An exposed phenylalanine, set on a helix near a methionine, marks the binding site on the target, a UbiC transcription regulator-associated domain-containing protein from Clostridia.

Target sequence: MEREVQMRHMFEELTGYESRDVKLKMDGYPASPMQIVQAHMLREETVYMRDYILDERGNVKELCFHRVTNK

Starting antibody Fv: VH: QVQLVQSGAEVKKPGASVKVSCKAFGYTFTLNDIHWVRQAPGQGLEWVGWIFPNSDSTNYAQKFQGRVTMTRDTSISTAYMELSRLRSDDTAVYYCARESLFLPGLDIWGQGTMVTVSS VL: DIQMTQSPSSVSASVGDRVTIACRASESVESFLNWYQQRPGKAPQLLIYAASNLASGVPSRFSGSGSGTDFTLTINSLQPEDFATYYCQQLYGLHATFGGGTKLEIK

The predicted pose of the binder on its target:
């Protein structure tokens, strides 16, 4: 219900990045918007942080999701 | 009615390439990942990789890196898998399957395409 | 890659029996574990997704349980049409993997 709305919103955000030629990665590997949404919203034991990799002109080139580990 | 329809059986010699097609009906092709899974005669299921049709993003099982290429043509709602440098142990039925939206599972499968590699 | 191990590799049972099939992951997949049924000569069909949820149209005699690394598929009151091979599959990692399969033979 509310989770599904949030998942659809994130999915649309990620496909929006792809439409602007931004590459999506998760844990160092290419990932689809669906895989990222599922990992970010449905996994109970992991937290992901976003890293924006910029090109030489300052535009976003990659959006990377990295699993955060407590030391 | 949602379905995936694959191209017909192929017979190839070692060293050749094969390209299998998978046409989608009854849903918005670009929204769902398409997985490719193969099954050698009498053996289990082996995952080959996936493609996200909207962006052409792909991910391949390590065993197939460098030999498999997954593509799509969104204008005809069709995904493709090409496997190169074929060898006899690539003989298998190759399936395409759709991953369900927002729920982790391969909910729709194609009928399979038999690829036979023989010298 | 996350390895999936199924046991037993085959089982023979009678109509009306209860059958349990096990699947173990080499590392936690949380609840991202699916079960598929494959009848001879047919494509696989999704039975259970996210460890315990029945796919559309699947009879209630099928159930799934488990989380983390250990999962089970249970078939209550086995029917003749349940003769098939069953596969578990994780969709937690970026590289999906399947178990080796369990062939169910009905005596």
């Amino acid at each position: 219900m509310e989770r599904e709305v949030q998942m659809r919103h994130m999915f649309e955000e990620l496909t929006g990045y792809e439409s602007r030629d931004v590459k999506l990665k998760m844990d160092g590997y290419p990932a689809s918007p669906m895989q990222i949404v599922q990992a970010h919203m449905l996994r109970e034991e992991t937290v992901y942080m976003r890293d924006y990799i910029l090109d030489e002109r300052g535009n976003v080139k990659e959006l990377c999701f990295h699993r955060v580990t407590n030391k | 009615q949602v379905q995936l329809v694959q191209s017909g059986a192929e017979v190839k010699k070692p060293g050749a390439s094969v390209k299998v097609s998978c046409k989608a009906f009854g849903y918005t092709f670009t929204l769902n990942d398409i997985h490719w899974v193969r099954q050698a005669p009498g053996q289990g299921l082996e995952w080959v990789g996936w493609i996200f049709p909207n962006s052409d993003s792909t991910n391949y099982a390590q065993k197939f890196q460098g030999r498999v290429t997954m593509t799509r043509d969104t204008s005809i709602s069709t995904a493709y898998m090409e496997l190169s440098r074929l060898r006899s142990d690539d003989t298998a039925v190759y399936y395409c399957a759709r991953e369900s939206l927002f729920l982790p599972g391969l909910d729709i499968w194609g009928q399979g395409t038999m690829v036979t590699v023989s010298s | 890659d996350i390895q999936m191990t199924q046991s037993p590799s085959s089982v023979s049972a009678s109509v009306g029996d209860r059958v349990t099939i096990a699947c173990r992951a080499s590392e936690s997949v949380e609840s991202f574990l699916n079960w598929y049924q494959q009848r001879p000569g047919k494509a696989p069909q999704l039975l259970i997704y996210a460890a315990s949820n029945l796919a559309s149209g699947v009879p209630s005699r099928f159930s799934g349980s488990g989380s983390g690394t250990d999962f089970t598929l249970t078939i209550n009151s086995l029917q003749p049409e349940d003769f098939a091979t069953y596969y578990c599959q994780q969709l937690y990692g970026l590289h999906a993997t399947f178990g080796g399969g369990t062939k169910l033979e009905i005596k």

All structures and outcomes were computed, so they are plausible estimates rather than measurements. H: and L: mark the binder's heavy and light chains, each numbered sequentially, and target residues carry no prefix. Replacements were carried forward only where stated.

## Round 1

H:E99V replaced a CDR-H3 glutamate that grazed M34 and Q38. This form was predicted to perform better than the start and became the best design so far. Valine packed against M34, probably suiting that nonpolar neighbor better than a carboxylate, and L:L94 gained contacts with A31 and Q35.

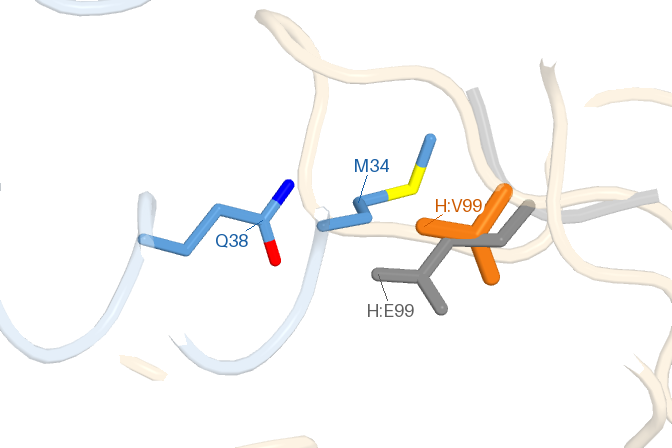
H:E99V near M34 and Q38, with the old side chain gray, the new one orange and target residues blue. Throughout, dashed lines are the polar contacts of just the one model drawn; the text counts only contacts that most of the models share.

## Round 2

L:Y92R replaced a CDR-L3 tyrosine hydrogen-bonded to R43 and T46. The variant was predicted to bind worse. Arginine kept a backbone bond to R43 but brought positive charge close to R43 and R67, suggesting repulsion.

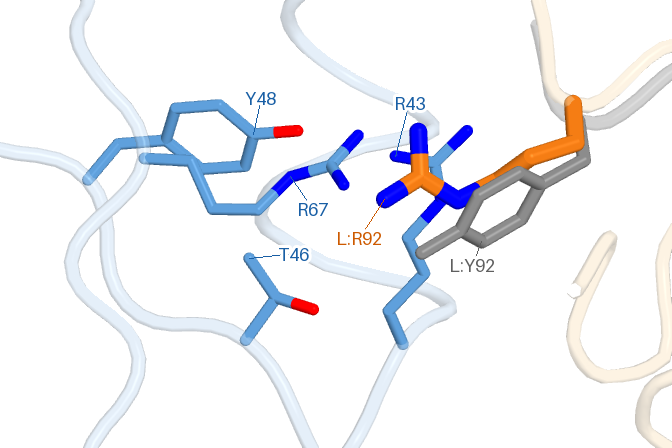
L:Y92R with R43, T46 and R67.

## Round 3

H:L31D replaced a CDR-H1 leucine resting on F11. So edited, the binder was expected to bind about as strongly. Aspartate still touched F11 and formed a salt bridge with R8, perhaps offset by the cost of desolvating its charge.

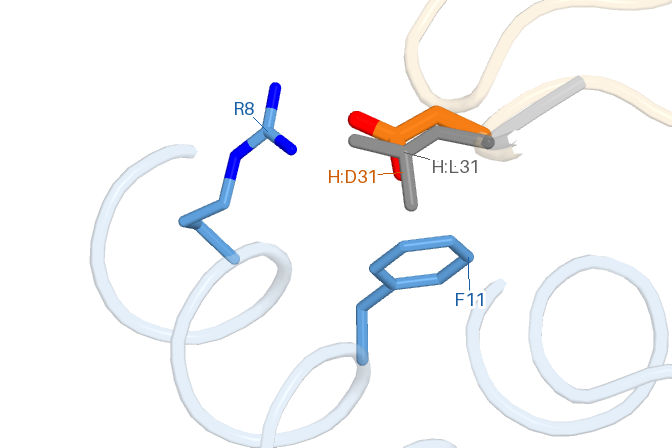
H:L31D with R8 and F11.

## Round 4

H:W50V, L:E30Q, L:F32W and L:Y92Q changed a tryptophan lying on A31, S32 and Q35, and three residues around R43. The set amounted to a large downgrade in predicted binding. The pose shifted, H:V50 made no stable contact, and L:Q92 lay against Y29 instead of R43. Losing aromatic packing on both chains may have contributed.

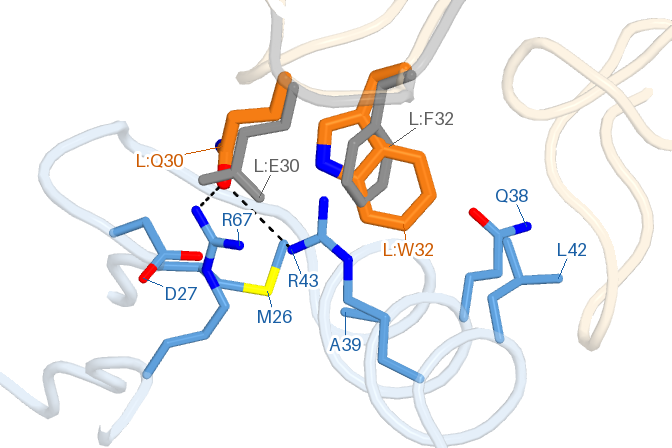
L:E30Q and L:F32W near L42, R43 and R67, with the old binder overlaid on the new pose.

## Round 5

H:S57R replaced a CDR-H2 serine at the fringe of E18 and A31. It was predicted to leave binding essentially unchanged. Arginine only brushed E18, V22 and K23, apparently too peripheral to matter.

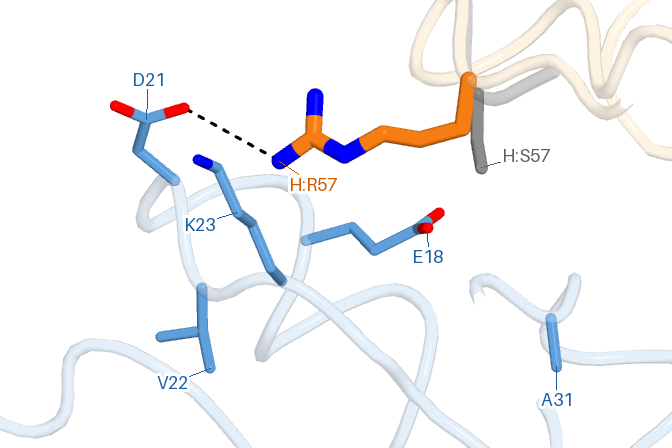
H:S57R with E18, V22 and K23.

## Round 6

H:N32D, H:D33N, H:L101F and L:L94R altered three heavy-chain residues around M34, including the aspartate bonded to S32, and a leucine on M26 and Y29. This form performed far worse in the prediction than the best design so far. No reliable pose emerged, so contacts could not explain the loss.

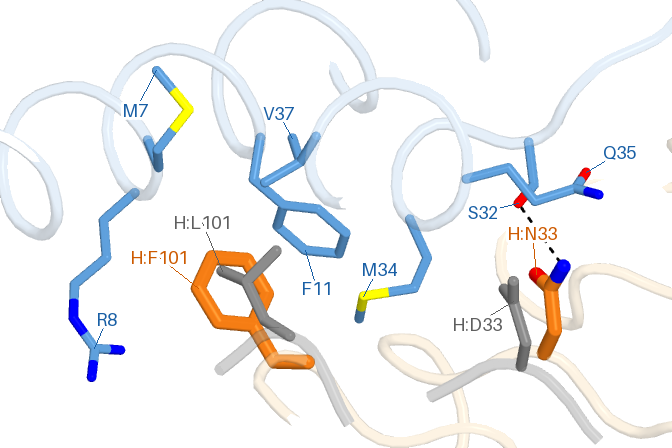
H:L101F and H:D33N with F11, S32 and M34.

## Round 7

H:F52S and L:E30S removed a CDR-H2 ring contacting F11, T15, E18, S32 and P33, and a CDR-L1 glutamate bonded to the E44 and E45 backbone. The variant was predicted to bind far worse and could not be placed with confidence. Serine was probably too small for one or both roles.

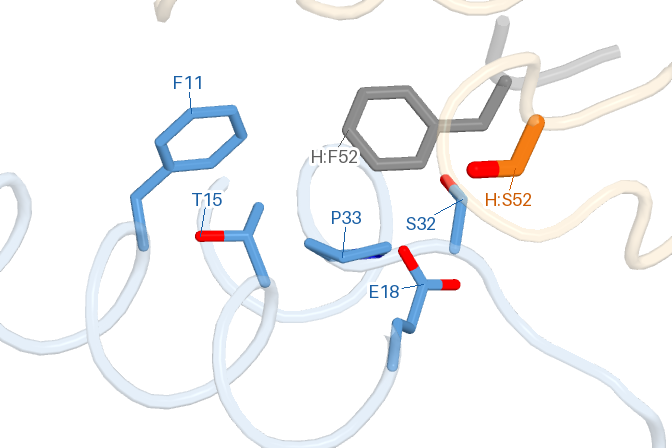
H:F52S with F11, T15, E18 and P33.

## Round 8

H:W50N replaced the CDR-H2 tryptophan that covered A31 and S32 and hydrogen-bonded to Q35. With this replacement, the binder was expected to bind less strongly. Asparagine scarcely reached Q35, suggesting that a small polar group could not substitute for the broad ring.

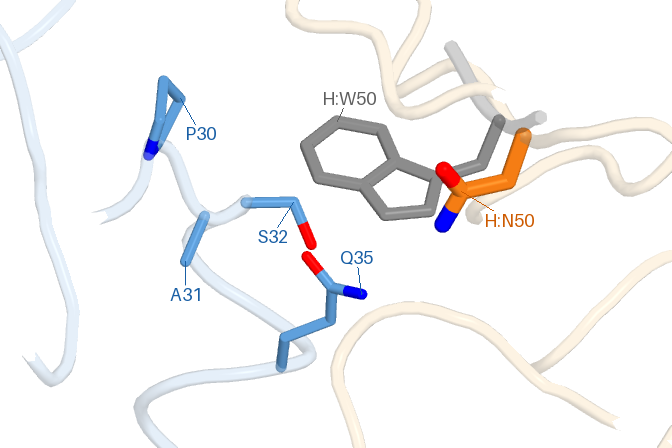
H:W50N with A31, S32 and Q35.

## Round 9

L:L94N and L:H95F replaced a CDR-L3 leucine touching M26, Y29, A31 and Q35, and a histidine with no lasting contact. The pair was an upgrade to modelled binding and was carried forward. Both new residues packed against Y29, and H:D33 gained a hydrogen bond to Q35. The added aromatic contact may have helped, but neither replacement was tested alone.

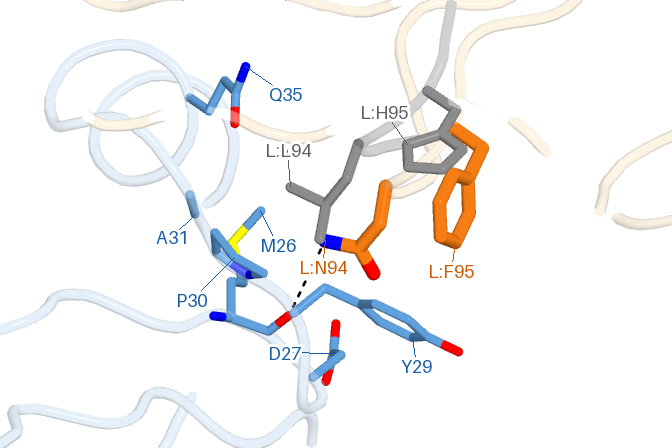
L:L94N and L:H95F with M26, Y29 and Q35.

## Round 10

L:S31K replaced a CDR-L1 serine that did not engage the target. Relative to the best design so far, it was predicted to leave binding about the same. Lysine likewise found no stable partner, which probably explains the result.

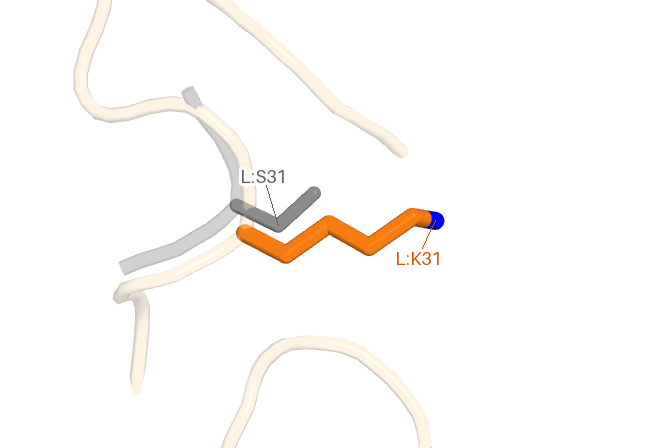
L:S31K, with no target residue near enough to be drawn.

## Round 11

H:S100Y replaced a CDR-H3 serine whose backbone bonded to Q38. The form was computed to perform on a par with the best design so far. The bond persisted, presumably because it did not depend on the side chain.

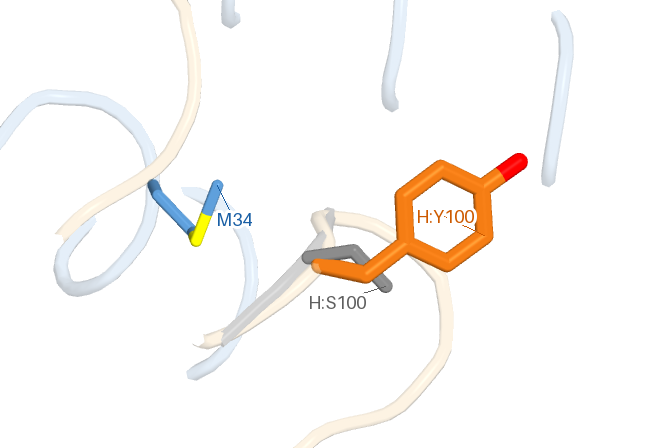
H:S100Y with M34.

## Round 12

L:Y92E and L:N94W changed the tyrosine contacting R43 and T46 and the asparagine on Y29. The variant was predicted to bind far worse. Glutamate formed a salt bridge with R43 but lost the T46 bond, while tryptophan lay against M26 and Y29. Charge pairing may not have made up for the lost ring, or tryptophan may have crowded the loop.

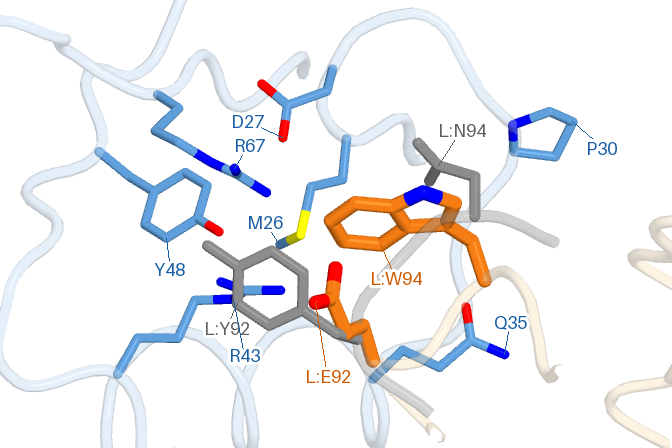
L:N94W and L:Y92E with M26, R43 and R67.

## Round 13

H:N59A, H:F102H, L:E30H and L:Y92V replaced an asparagine on P30, a phenylalanine on E4, M7 and R8, and two residues gripping the R43–T46 segment. So changed, the binder was expected to bind much less strongly. H:H102 hydrogen-bonded to E4, but H:A59 lost P30 and both light-chain residues nearly disengaged. These losses probably added up.

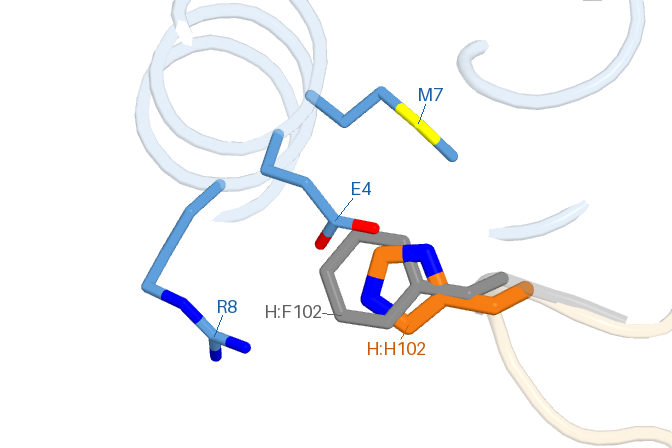
H:F102H with E4, M7 and R8.

## Round 14

H:H35P, H:F52G, H:L101I and L:F95L changed, respectively, a noncontacting histidine, the ring spanning F11 and P33, a leucine on M7, F11, M34 and V37, and the ring on Y29. Together they were a severe downgrade to predicted binding, with no dependable pose to interpret. Lost rings or backbone distortion by proline were possible causes.

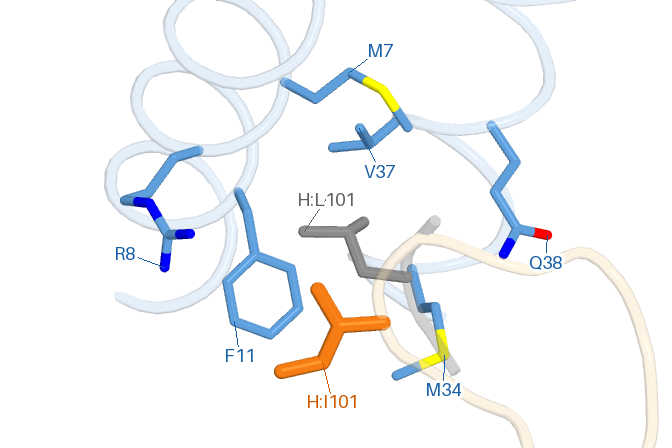
H:L101I with M7, F11, M34 and V37.

## Round 15

H:S55Y, H:D56G, L:S31K and L:Y92W replaced a CDR-H2 serine bonded to E18, two residues without stable contacts, and the tyrosine on R43. The set was predicted to make a better binder and became the best design so far. H:Y55 packed against E18 and D21 and hydrogen-bonded to D21, while H:G56 stayed out of contact. L:K31, neutral alone in round 10, now touched E44, and L:W92 lay against T46 and R67. The larger aromatic surfaces may have helped, though their contributions were not separated.

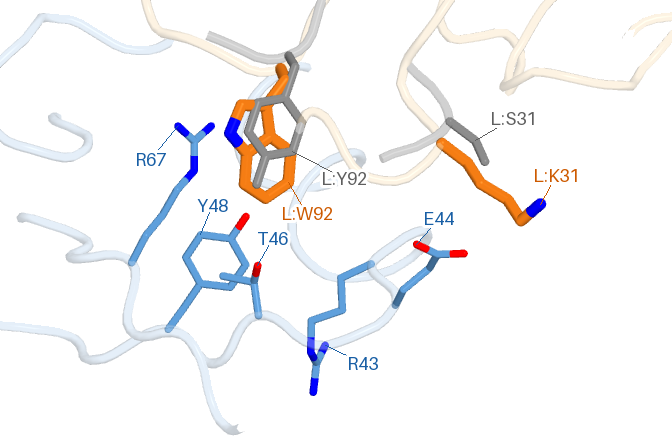
L:Y92W and L:S31K with E44, T46 and R67.

## Round 16

H:Y55F, H:L103Q, L:E30D and L:F32M altered the tyrosine bonded to D21, a leucine skimming Q38, the glutamate holding E44–T46, and a ring on Q38, A39 and L42. This form was computed to perform worse than the best design so far. Lacking the hydroxyl, H:F55 lost D21, and L:M32 retained only L42. H:Q103 made no stable contact, and L:D30 kept bonds to the E44 and E45 backbone but sat near both negative charges. Any of these changes could have contributed.

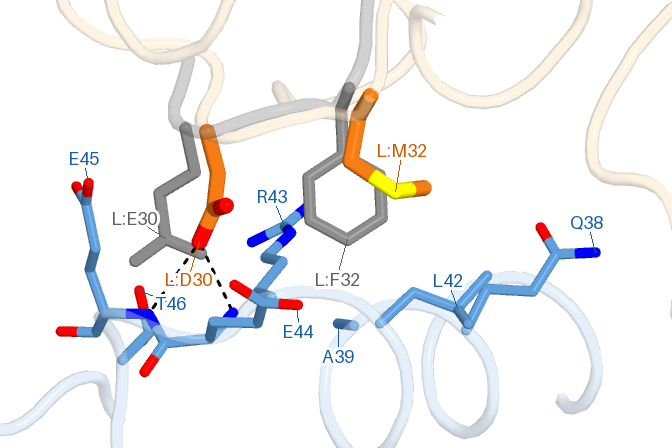
L:E30D and L:F32M with L42, E44 and E45.

## Round 17

H:D33Y, H:V99Q, H:S100V and L:W92Y replaced residues contacting S32, M34, Q38 and R67, respectively. The variant was predicted to bind far worse. The pose shifted: H:Y33 met F11 and M34 but lost the S32 bond, H:Q99 and H:V100 bonded to Q38, and L:Y92 made only glancing contacts. Added bulk near M34 may have displaced the binder.

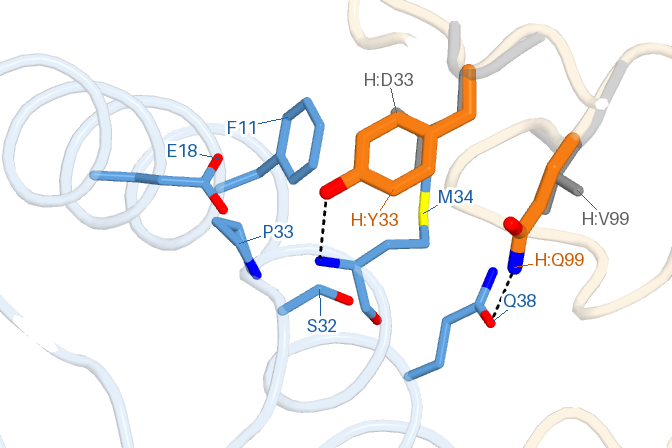
H:D33Y and H:V99Q near F11, S32, M34 and Q38, with the old binder overlaid on the new pose.

## The resulting design

The best design overall came from round 15 and was predicted to bind far better than the start, with a confidently modelled interface. It carried H:S55Y, H:D56G, H:E99V, L:S31K, L:Y92W, L:L94N and L:H95F.

Final sequence: VH: QVQLVQSGAEVKKPGASVKVSCKAFGYTFTLNDIHWVRQAPGQGLEWVGWIFPNYGSTNYAQKFQGRVTMTRDTSISTAYMELSRLRSDDTAVYYCARVSLFLPGLDIWGQGTMVTVSS VL: DIQMTQSPSSVSASVGDRVTIACRASESVEKFLNWYQQRPGKAPQLLIYAASNLASGVPSRFSGSGSGTDFTLTINSLQPEDFATYYCQQLWGNFATFGGGTKLEIK

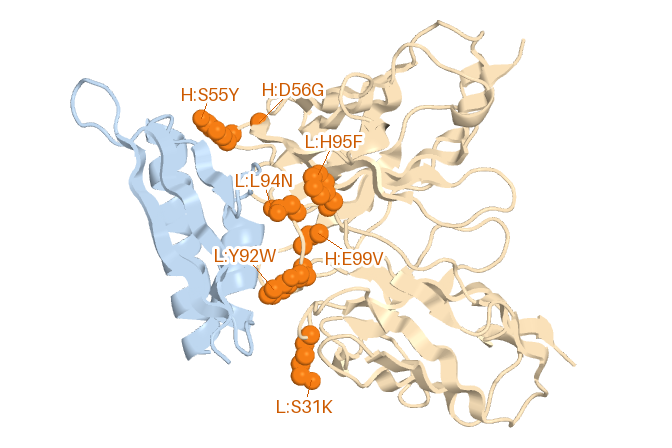
The final complex, with the target pale blue, the binder pale orange and side chains that differ from the start as orange spheres.

The predictions favored a nonpolar core: H:W50 over P30–S32, H:F52 between F11 and P33, H:V99 on M34, and H:L101 and H:F102 against the neighboring helices. Around it they favored aromatic rings, with H:Y55 on E18 and D21, L:F32 on L42, L:W92 on T46 and R67, and L:F95 beside L:N94 on Y29. The carboxylates of H:D33 and L:E30 supplied hydrogen bonds to S32 and the E44–T46 backbone. Single replacements supported only H:W50, H:V99 and tyrosine over arginine at L:92, so the other preferences were inferred from contacts and combined replacements.

The predictions argued against shrinking the interface rings, placing an acid at H:99 beside M34, or placing positive charge at L:92 beside R43 and R67. Adding charge alone at H:31, H:57 or L:31 brought no predicted gain.